An arginine on a helix of the target, an NrdH-like glutaredoxin from unclassified Caudoviricetes, meets both chains of the antibody Fv, with a lysine one turn away. All structures and binding outcomes described here come from computation, and none has been measured.

Target sequence: MATLTVHTKSLAHCPQCDMTIKTALREGLAVDERPGIDTPEREAELVVFKTEHNLAAAPIVEARDDFGRVVDRWAGFRPDKIKEHAA

Starting Fv: VH: QITLKESGPTLVKPTQTLTLTCTFSGFSVSSTNLLVSWIRQPPGKALEWLALIYNEDKTFNNPSLKSRLTVTKDTSKNQVVLTMTNMDPVDTATYYCAREESPKGLAYWGQGTLVTVSS VL: DIQMTQSPSSLSTSVGDRVTITCRASQGIVDFLAWYQQKPGKAPKLLIYEDSTLLSGVASRFSGSGSGTDFTFTISSLQPEDVATYFCQQDYGIFETFGQGTKLEIK

The two are predicted to dock like this:
Amino acid sequence: MATLTVHTKSLAHCPQCDMTIKTALREGLAVDERPGIDTPEREAELVVFKTEHNLAAAPIVEARDDFGRVVDRWAGFRPDKIKEHAA
Amino acid sequence: QITLKESGPTLVKPTQTLTLTCTFSGFSVSSTNLLVSWIRQPPGKALEWLALIYNEDKTFNNPSLKSRLTVTKDTSKNQVVLTMTNMDPVDTATYYCAREESPKGLAYWGQGTLVTVSS
Amino acid sequence: DIQMTQSPSSLSTSVGDRVTITCRASQGIVDFLAWYQQKPGKAPKLLIYEDSTLLSGVASRFSGSGSGTDFTFTISSLQPEDVATYFCQQDYGIFETFGQGTKLEIK
């Protein structure tokens, strides 16, 4: 069963975060929401996303296989990506 | 067999708070894939989506109703609850709860309850 | 807000005729579009989701097509039990919206 880890903002409103979570749930995916990607506590993690994966906009999404391994990553609301992993 | 039933007052006075419950049979509100919407329909008019509750009590409310809406779940009674403050005669409508069966749309609807807001 | 504009607002036609109802979204919604049937005094019934996917148990005379902003609902051969009001609904945005409805009658 595929799971989307959705890294969301806590300090500012994030419509694309909300759209991502809603769409993933509608498509039958499990969602693991991890808030606070924009907070100081998670700054080092955000830097890794930016430098290693070129992902700099919320939400940051990681698609995981049944073994918890990341098989895809993207930023922002990508319904095409969400549907791709819902199969 | 999943069924939903709305219950609550049928007559409410202006300025009062409306509380409606949606009672589930054949499914638990504690389930991880709970997607429940509240929708209303004024007599002879279009459906208007009010709010959605999912998973761990995260909700999305129709912005045209601002902060008048609260949706919660009551696991002890297997219910989802809509609260709407400061009722006005324009809020007179049939109120529905509906549940999405993923990945489908709103596949399960309650029968609806007419709420009249009048002095 | 994503507005859904349905056309026509009402339609009167004969048993056996082909019925076409359209919905236009005020912005692109990909295929996040559903069609519902509602009979007087009853809750809406989902017929089609994701633009063109027929819900299990729904008669094959119902179909949907389109993409982006322009969507079409079709009844290939109208039956007496199809007299109802039909609504489209987008769920692309956080805030779902419904079309105004098309009242379908036999005449």

Binder residues are marked HC (heavy chain) or LC (light chain), and unmarked residues belong to the target. Numbering is sequential along each chain and follows no antibody scheme. At the start, the arginine, R26, forms salt bridges with HC E100, LC D91 and LC E96, the last of which also pairs with the lysine, K22. Each design is made from and compared with the working design, the best sequence up to that point.

Predicted affinity for the HC E100I variant goes up. In CDR-H3, the glutamate both lies against R26 and pairs with its charge, whereas isoleucine keeps only the packing. With LC D91 already serving R26, another acid may cost more to bury than it returns. This replacement enters the working design.

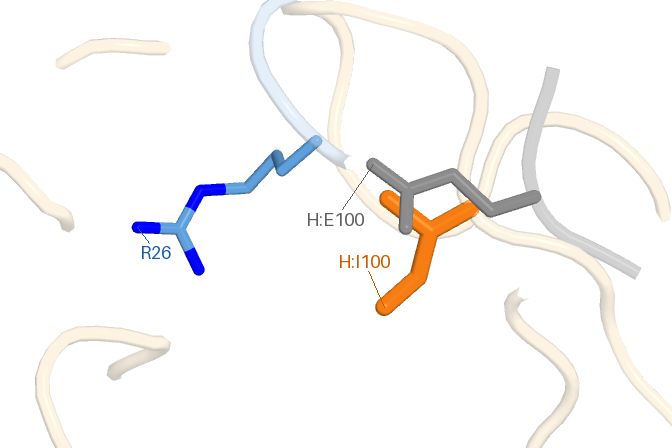
HC E100I beside R26, with the old side chain in gray, the new one in orange and the target in blue. Here and below, any dashes link polar atoms that lie close in one sampled model; the text goes by what most predictions agree on, which may be fewer bonds.

The sequence containing HC N33Q/L52V is predicted to bind about as tightly as the working design and is not adopted. Glutamine in CDR-H1 grazes M1, L25, L29 and A30, where asparagine has no lasting contact. In CDR-H2, the shorter valine loses the leucine's packing against K22. These changes may be minor or may cancel.

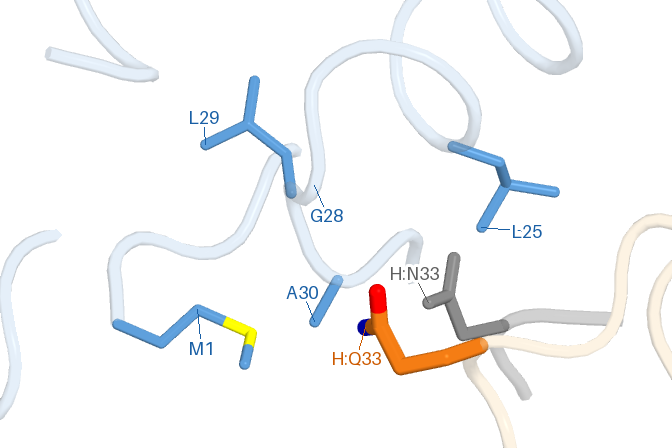
HC N33Q with target residues M1, L25, G28, L29 and A30.

Given HC F60R, the binder will likely bind no differently, so phenylalanine stays. This CDR-H2 position trades ring packing on D18 for a salt bridge to it. HC Y54 and HC N55 gain contact with K22 and I21, respectively, but LC I94 loses its backbone hydrogen bond to K22, suggesting an even exchange.

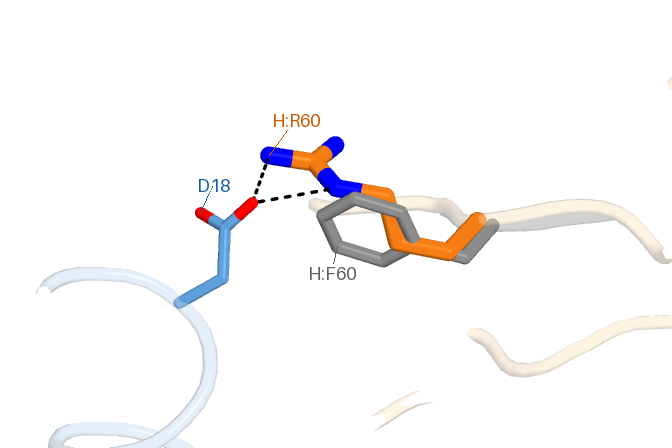
HC F60R beside target residue D18.

Predicted affinity falls for HC K58A/LC E96D, and the pair is dropped. Alanine removes the CDR-H2 salt bridge that the lysine makes with E33 in the working design. In CDR-L3, aspartate still pairs with K22 but lacks the glutamate's packing, and HC L52 and LC I94 also stop resting against that lysine. Either the missing charge or the looser fit could be responsible.

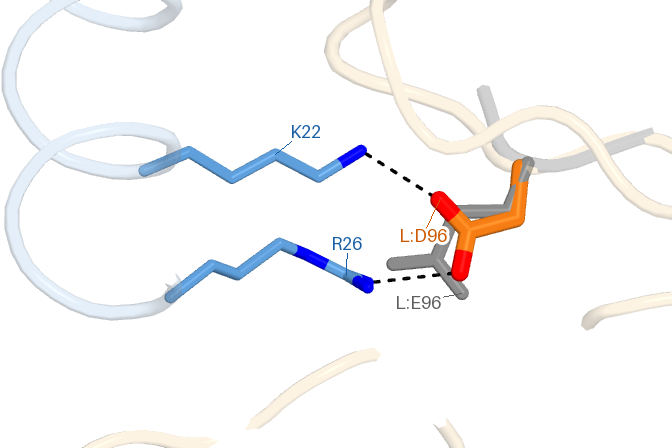
LC E96D with target residues K22 and R26.

The sequence containing LC E50L/E96W is modelled as binding more loosely and is set aside. Leucine in CDR-L2 removes an acid from beside E27, but gives up a salt bridge to K83 and only skims the surface. Tryptophan lies against K22 as the glutamate does, without balancing its charge. Lost charge pairing is a plausible cause, though the replacements are not tested separately.

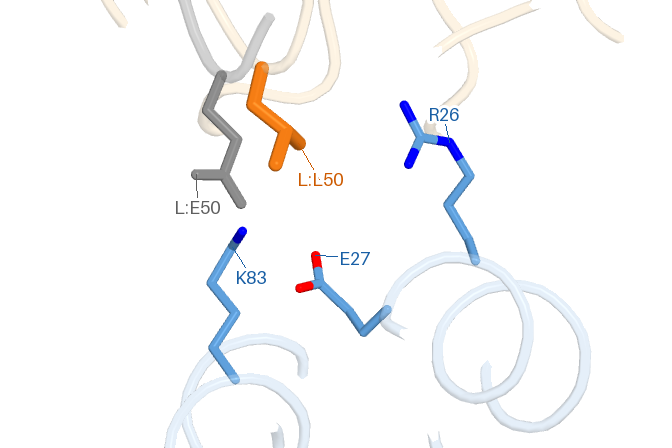
LC E50L with target residues R26, E27 and K83.

With HC L52F, the binder is expected to bind much as before, and leucine is retained. Both side chains rest against K22, so the larger ring appears to add nothing useful.

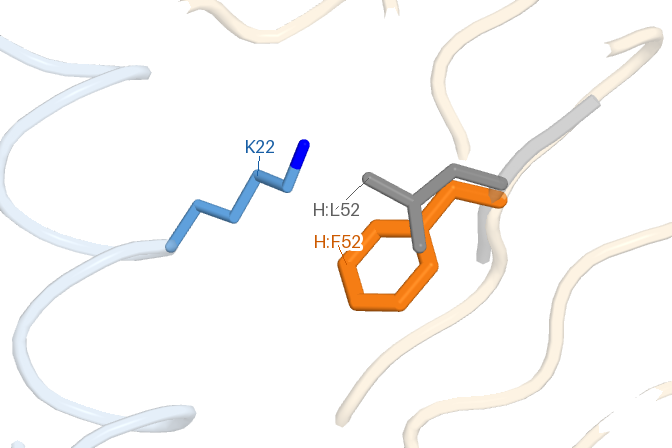
HC L52F beside target residue K22.

Computed affinity rises for HC E56R/LC I94V, and both replacements are carried forward. Neither glutamate nor arginine at HC position 56, in CDR-H2, holds a steady contact here. In CDR-L3, valine keeps the isoleucine's packing on D18 and K22 but loses M19 and the backbone hydrogen bond to K22. HC Y54 and HC N55 gain packing, while LC D91 and LC E96 lose some. These contacts do not readily explain the gain, and neither replacement can be credited alone.

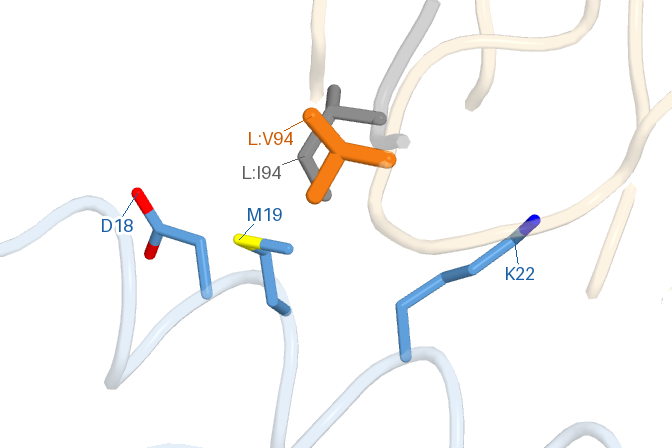
LC I94V with target residues D18, M19 and K22.

The sequence containing LC G93A binds with essentially unchanged tightness in the prediction, so glycine remains. The hydrogen bond from this CDR-L3 position to K22 uses the backbone and survives the added methyl group. HC Y54 slips off K22 at no evident cost.

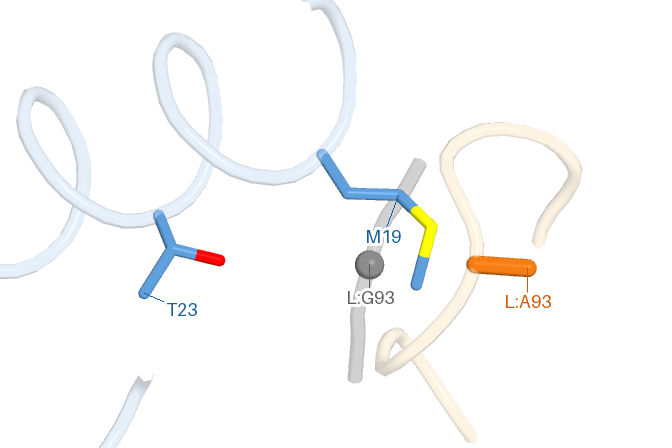
LC G93A with target residues M19 and T23.

If the binder is given HC Y54Q/F60N, it will likely bind about as well, and the working design stands. In CDR-H2, glutamine keeps the tyrosine's contact with K22 but not with I21, and asparagine hydrogen-bonds to D18 in place of ring packing. HC K58 switches its salt bridge from E33 to D18. The new polar contacts may make up for the lost nonpolar ones.

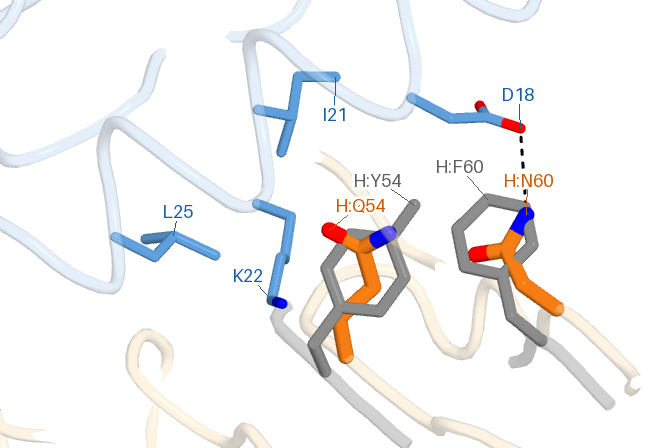
HC Y54Q/F60N with target residues D18, I21, K22 and L25.

Predicted affinity for the HC S102K variant goes down, and it is not kept. The CDR-H3 serine hydrogen-bonds to the backbone of L25 and R26, near the end of the helix. Lysine instead lies along R26 and bonds to it backbone to backbone, while LC D91 loses its salt bridge to K22. Despite some gains elsewhere, a small hydroxyl seems the better match for this stretch of backbone.

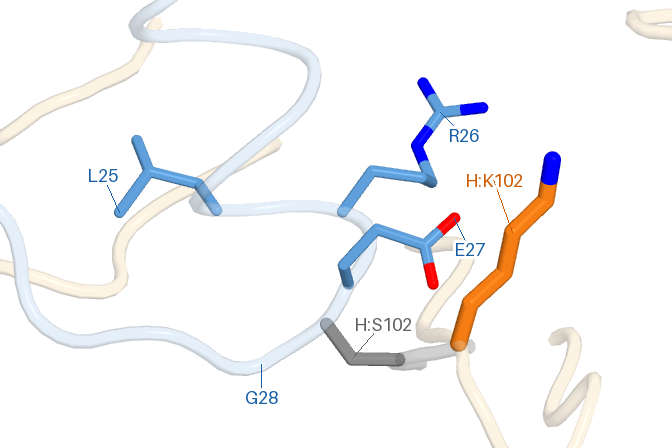
HC S102K with target residues L25, R26, E27 and G28.

The sequence containing HC G105L is predicted to bind more loosely and is discarded. Neither residue at this CDR-H3 position steadily touches the target, and HC I100 and LC D91 actually gain packing on R26, so the contacts leave the loss unexplained. The loop may need glycine's small size or backbone freedom.

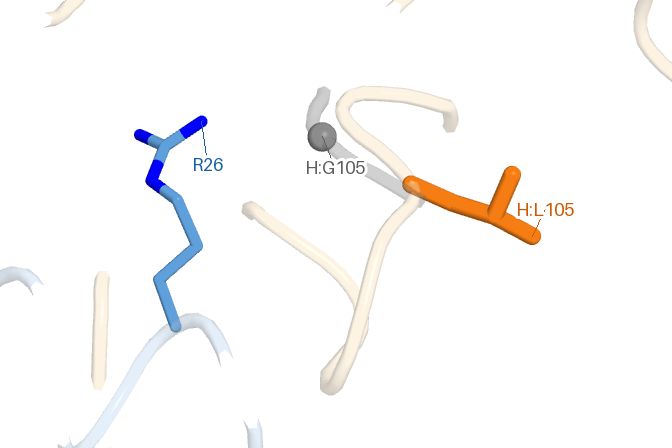
HC G105L with target residue R26.

Given HC F60I/K104R, the binder will likely bind no differently, and neither replacement is adopted. Isoleucine gives up the phenylalanine's contact with D18, while arginine in CDR-H3 only brushes R26, as lysine does. At K22, a backbone hydrogen bond from LC V94 appears and the salt bridge from LC E96 disappears, changes that may offset each other.

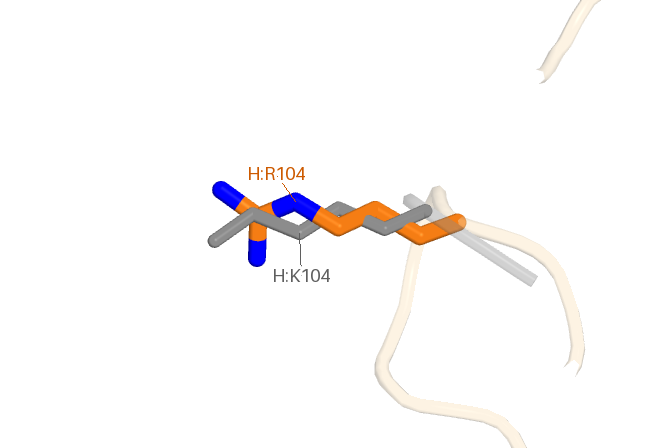
HC K104R, with no target residue near enough to be drawn.

Computed affinity drops for HC S102W, so serine stays. Like lysine, tryptophan exchanges the serine's hydrogen bonds to the L25 and R26 backbone for packing and a main-chain bond with R26 alone. LC E50 also loses its salt bridge to K83. That such different large residues both fare worse supports a preference for a small hydrogen-bonding side chain.

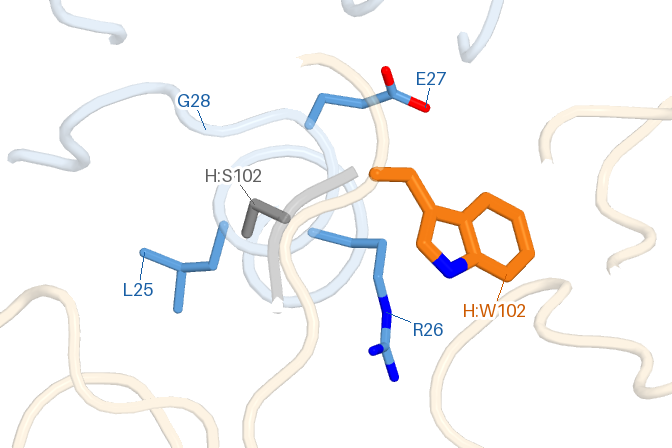
HC S102W with target residues L25, R26, E27 and G28.

The sequence containing HC Y54R is predicted to bind more tightly and becomes the working design. Tyrosine rests on I21 and K22, whereas arginine keeps I21 and forms a salt bridge with E33 on a target strand. HC R56 now also lies against E33 and pairs with it, while HC K58 lets go of E33 and HC N55 leaves I21 and L25. Arginine probably suits this spot because its long stem can cover the isoleucine while its charged tip reaches the acid.

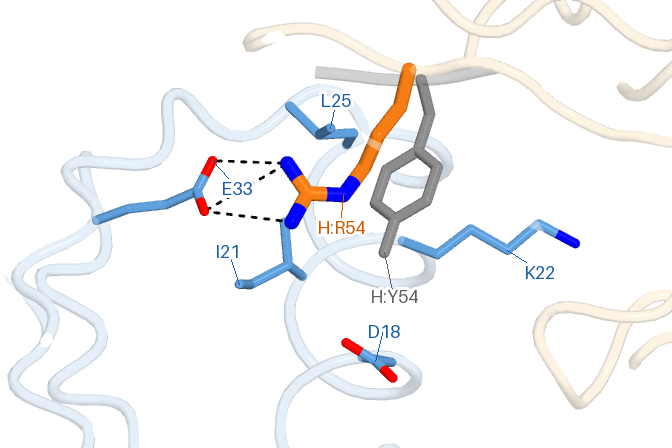
HC Y54R with target residues D18, I21, K22, L25 and E33.

With LC G93R, the binder is expected to bind worse, and glycine is retained. Arginine preserves the backbone hydrogen bond to K22 and adds contact with M19, but L25 loses both its packing with HC L35 and its hydrogen bond from HC S102. Since alanine is tolerated here, the likely problem is bulk or a positive charge near K22.

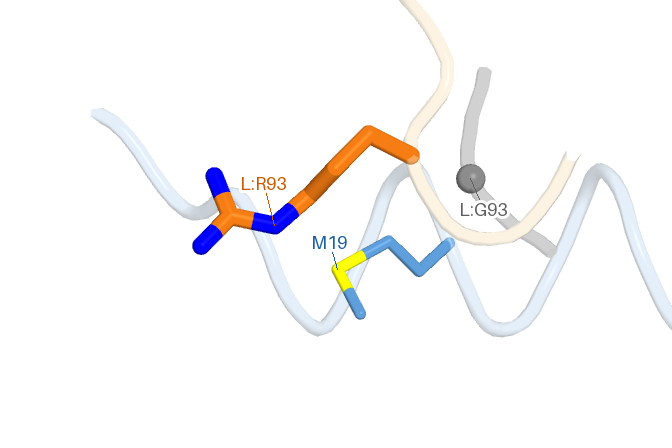
LC G93R beside target residue M19.

Predicted affinity for the LC D91Y variant falls sharply, and it is rejected. The CDR-L3 aspartate forms salt bridges with both K22 and R26. Tyrosine offers a backbone hydrogen bond to the former and packing against the latter, but no charge. LC E96 picks up a salt bridge to R26, which apparently cannot substitute for an acid placed to serve both residues.

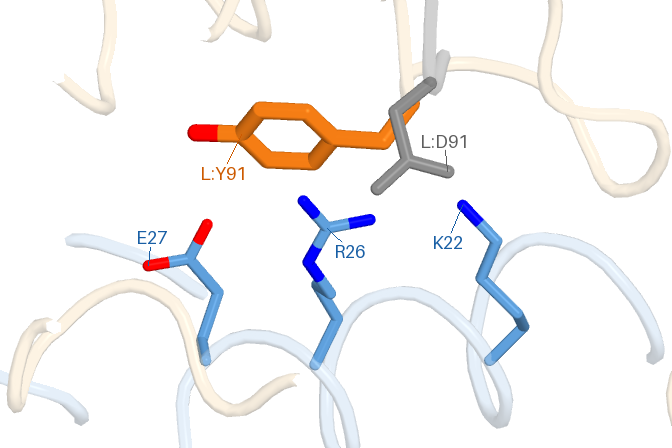
LC D91Y with target residues K22, R26 and E27.

The sequence containing LC D31Y/F32E is modelled as binding far more loosely and is not carried forward. In CDR-L1, tyrosine trades the aspartate's salt bridge with K83 for packing on P79, D80 and K83. Glutamate takes over that bridge, but sits close to the like-charged E27 and forfeits the phenylalanine's packing across T23, R26, P79 and K83. HC S102 also loses its hydrogen bonds to the target backbone. The missing ring and the repulsion are plausible causes, although neither replacement is isolated.

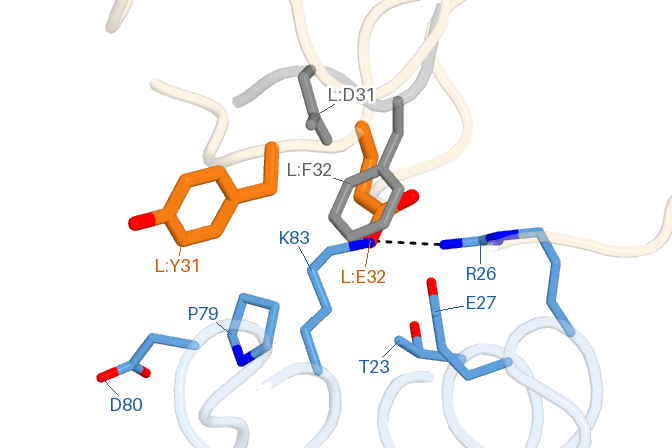
LC D31Y/F32E with target residues T23, R26, E27, P79, D80 and K83.

If the binder is given LC E50Y, it will likely bind about as well as before, so glutamate stays. Tyrosine turns the like-charge approach to E27 into a hydrogen bond and the salt bridge with K83 into simple packing. Relief of repulsion probably balances the lost attraction.

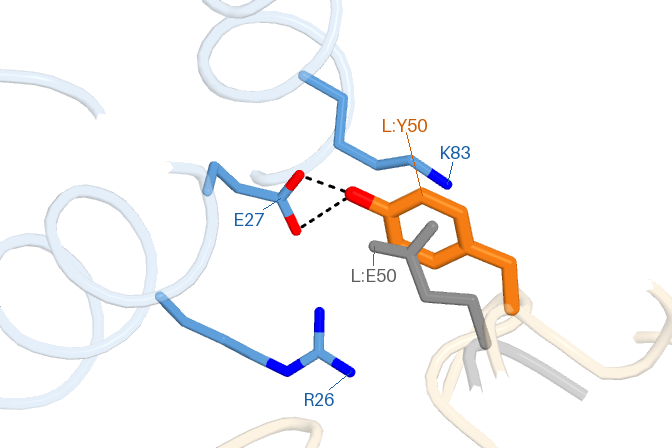
LC E50Y with target residues R26, E27 and K83.

The best design overall carries HC Y54R/E56R/E100I and LC I94V. It is predicted to bind far better than the starting Fv, and its interface is modelled with confidence.

Final Fv: VH: QITLKESGPTLVKPTQTLTLTCTFSGFSVSSTNLLVSWIRQPPGKALEWLALIRNRDKTFNNPSLKSRLTVTKDTSKNQVVLTMTNMDPVDTATYYCARIESPKGLAYWGQGTLVTVSS VL: DIQMTQSPSSLSTSVGDRVTITCRASQGIVDFLAWYQQKPGKAPKLLIYEDSTLLSGVASRFSGSGSGTDFTFTISSLQPEDVATYFCQQDYGVFETFGQGTKLEIK

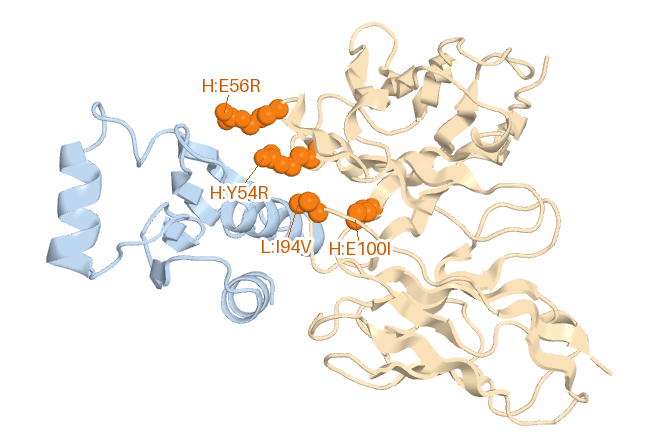
The whole final complex, with the target in pale blue, the binder in pale orange and side chains that differ from the start as orange spheres.

The predictions favor a binder that meets K22 and R26 with well-placed acids: LC D91 above all, with LC E96 probably supporting it at K22. More acid is not always better, since isoleucine outranks glutamate at HC position 100. They also favor keeping the aromatic LC F32 across T23, R26, P79 and K83, alongside the acidic LC D31 at K83. On the heavy chain, the preferred features are a small hydroxyl at HC S102 for the L25 and R26 backbone, and positive charge facing E33, supplied by HC R54 together with HC R56.

HC positions 52 and 60 and LC position 50 accept varied side chains with little predicted effect. The changes to avoid are large residues at HC positions 102 and 105, arginine at LC position 93, swapping the acidic and aromatic roles of LC positions 31 and 32, and removing the acid that pairs with both K22 and R26.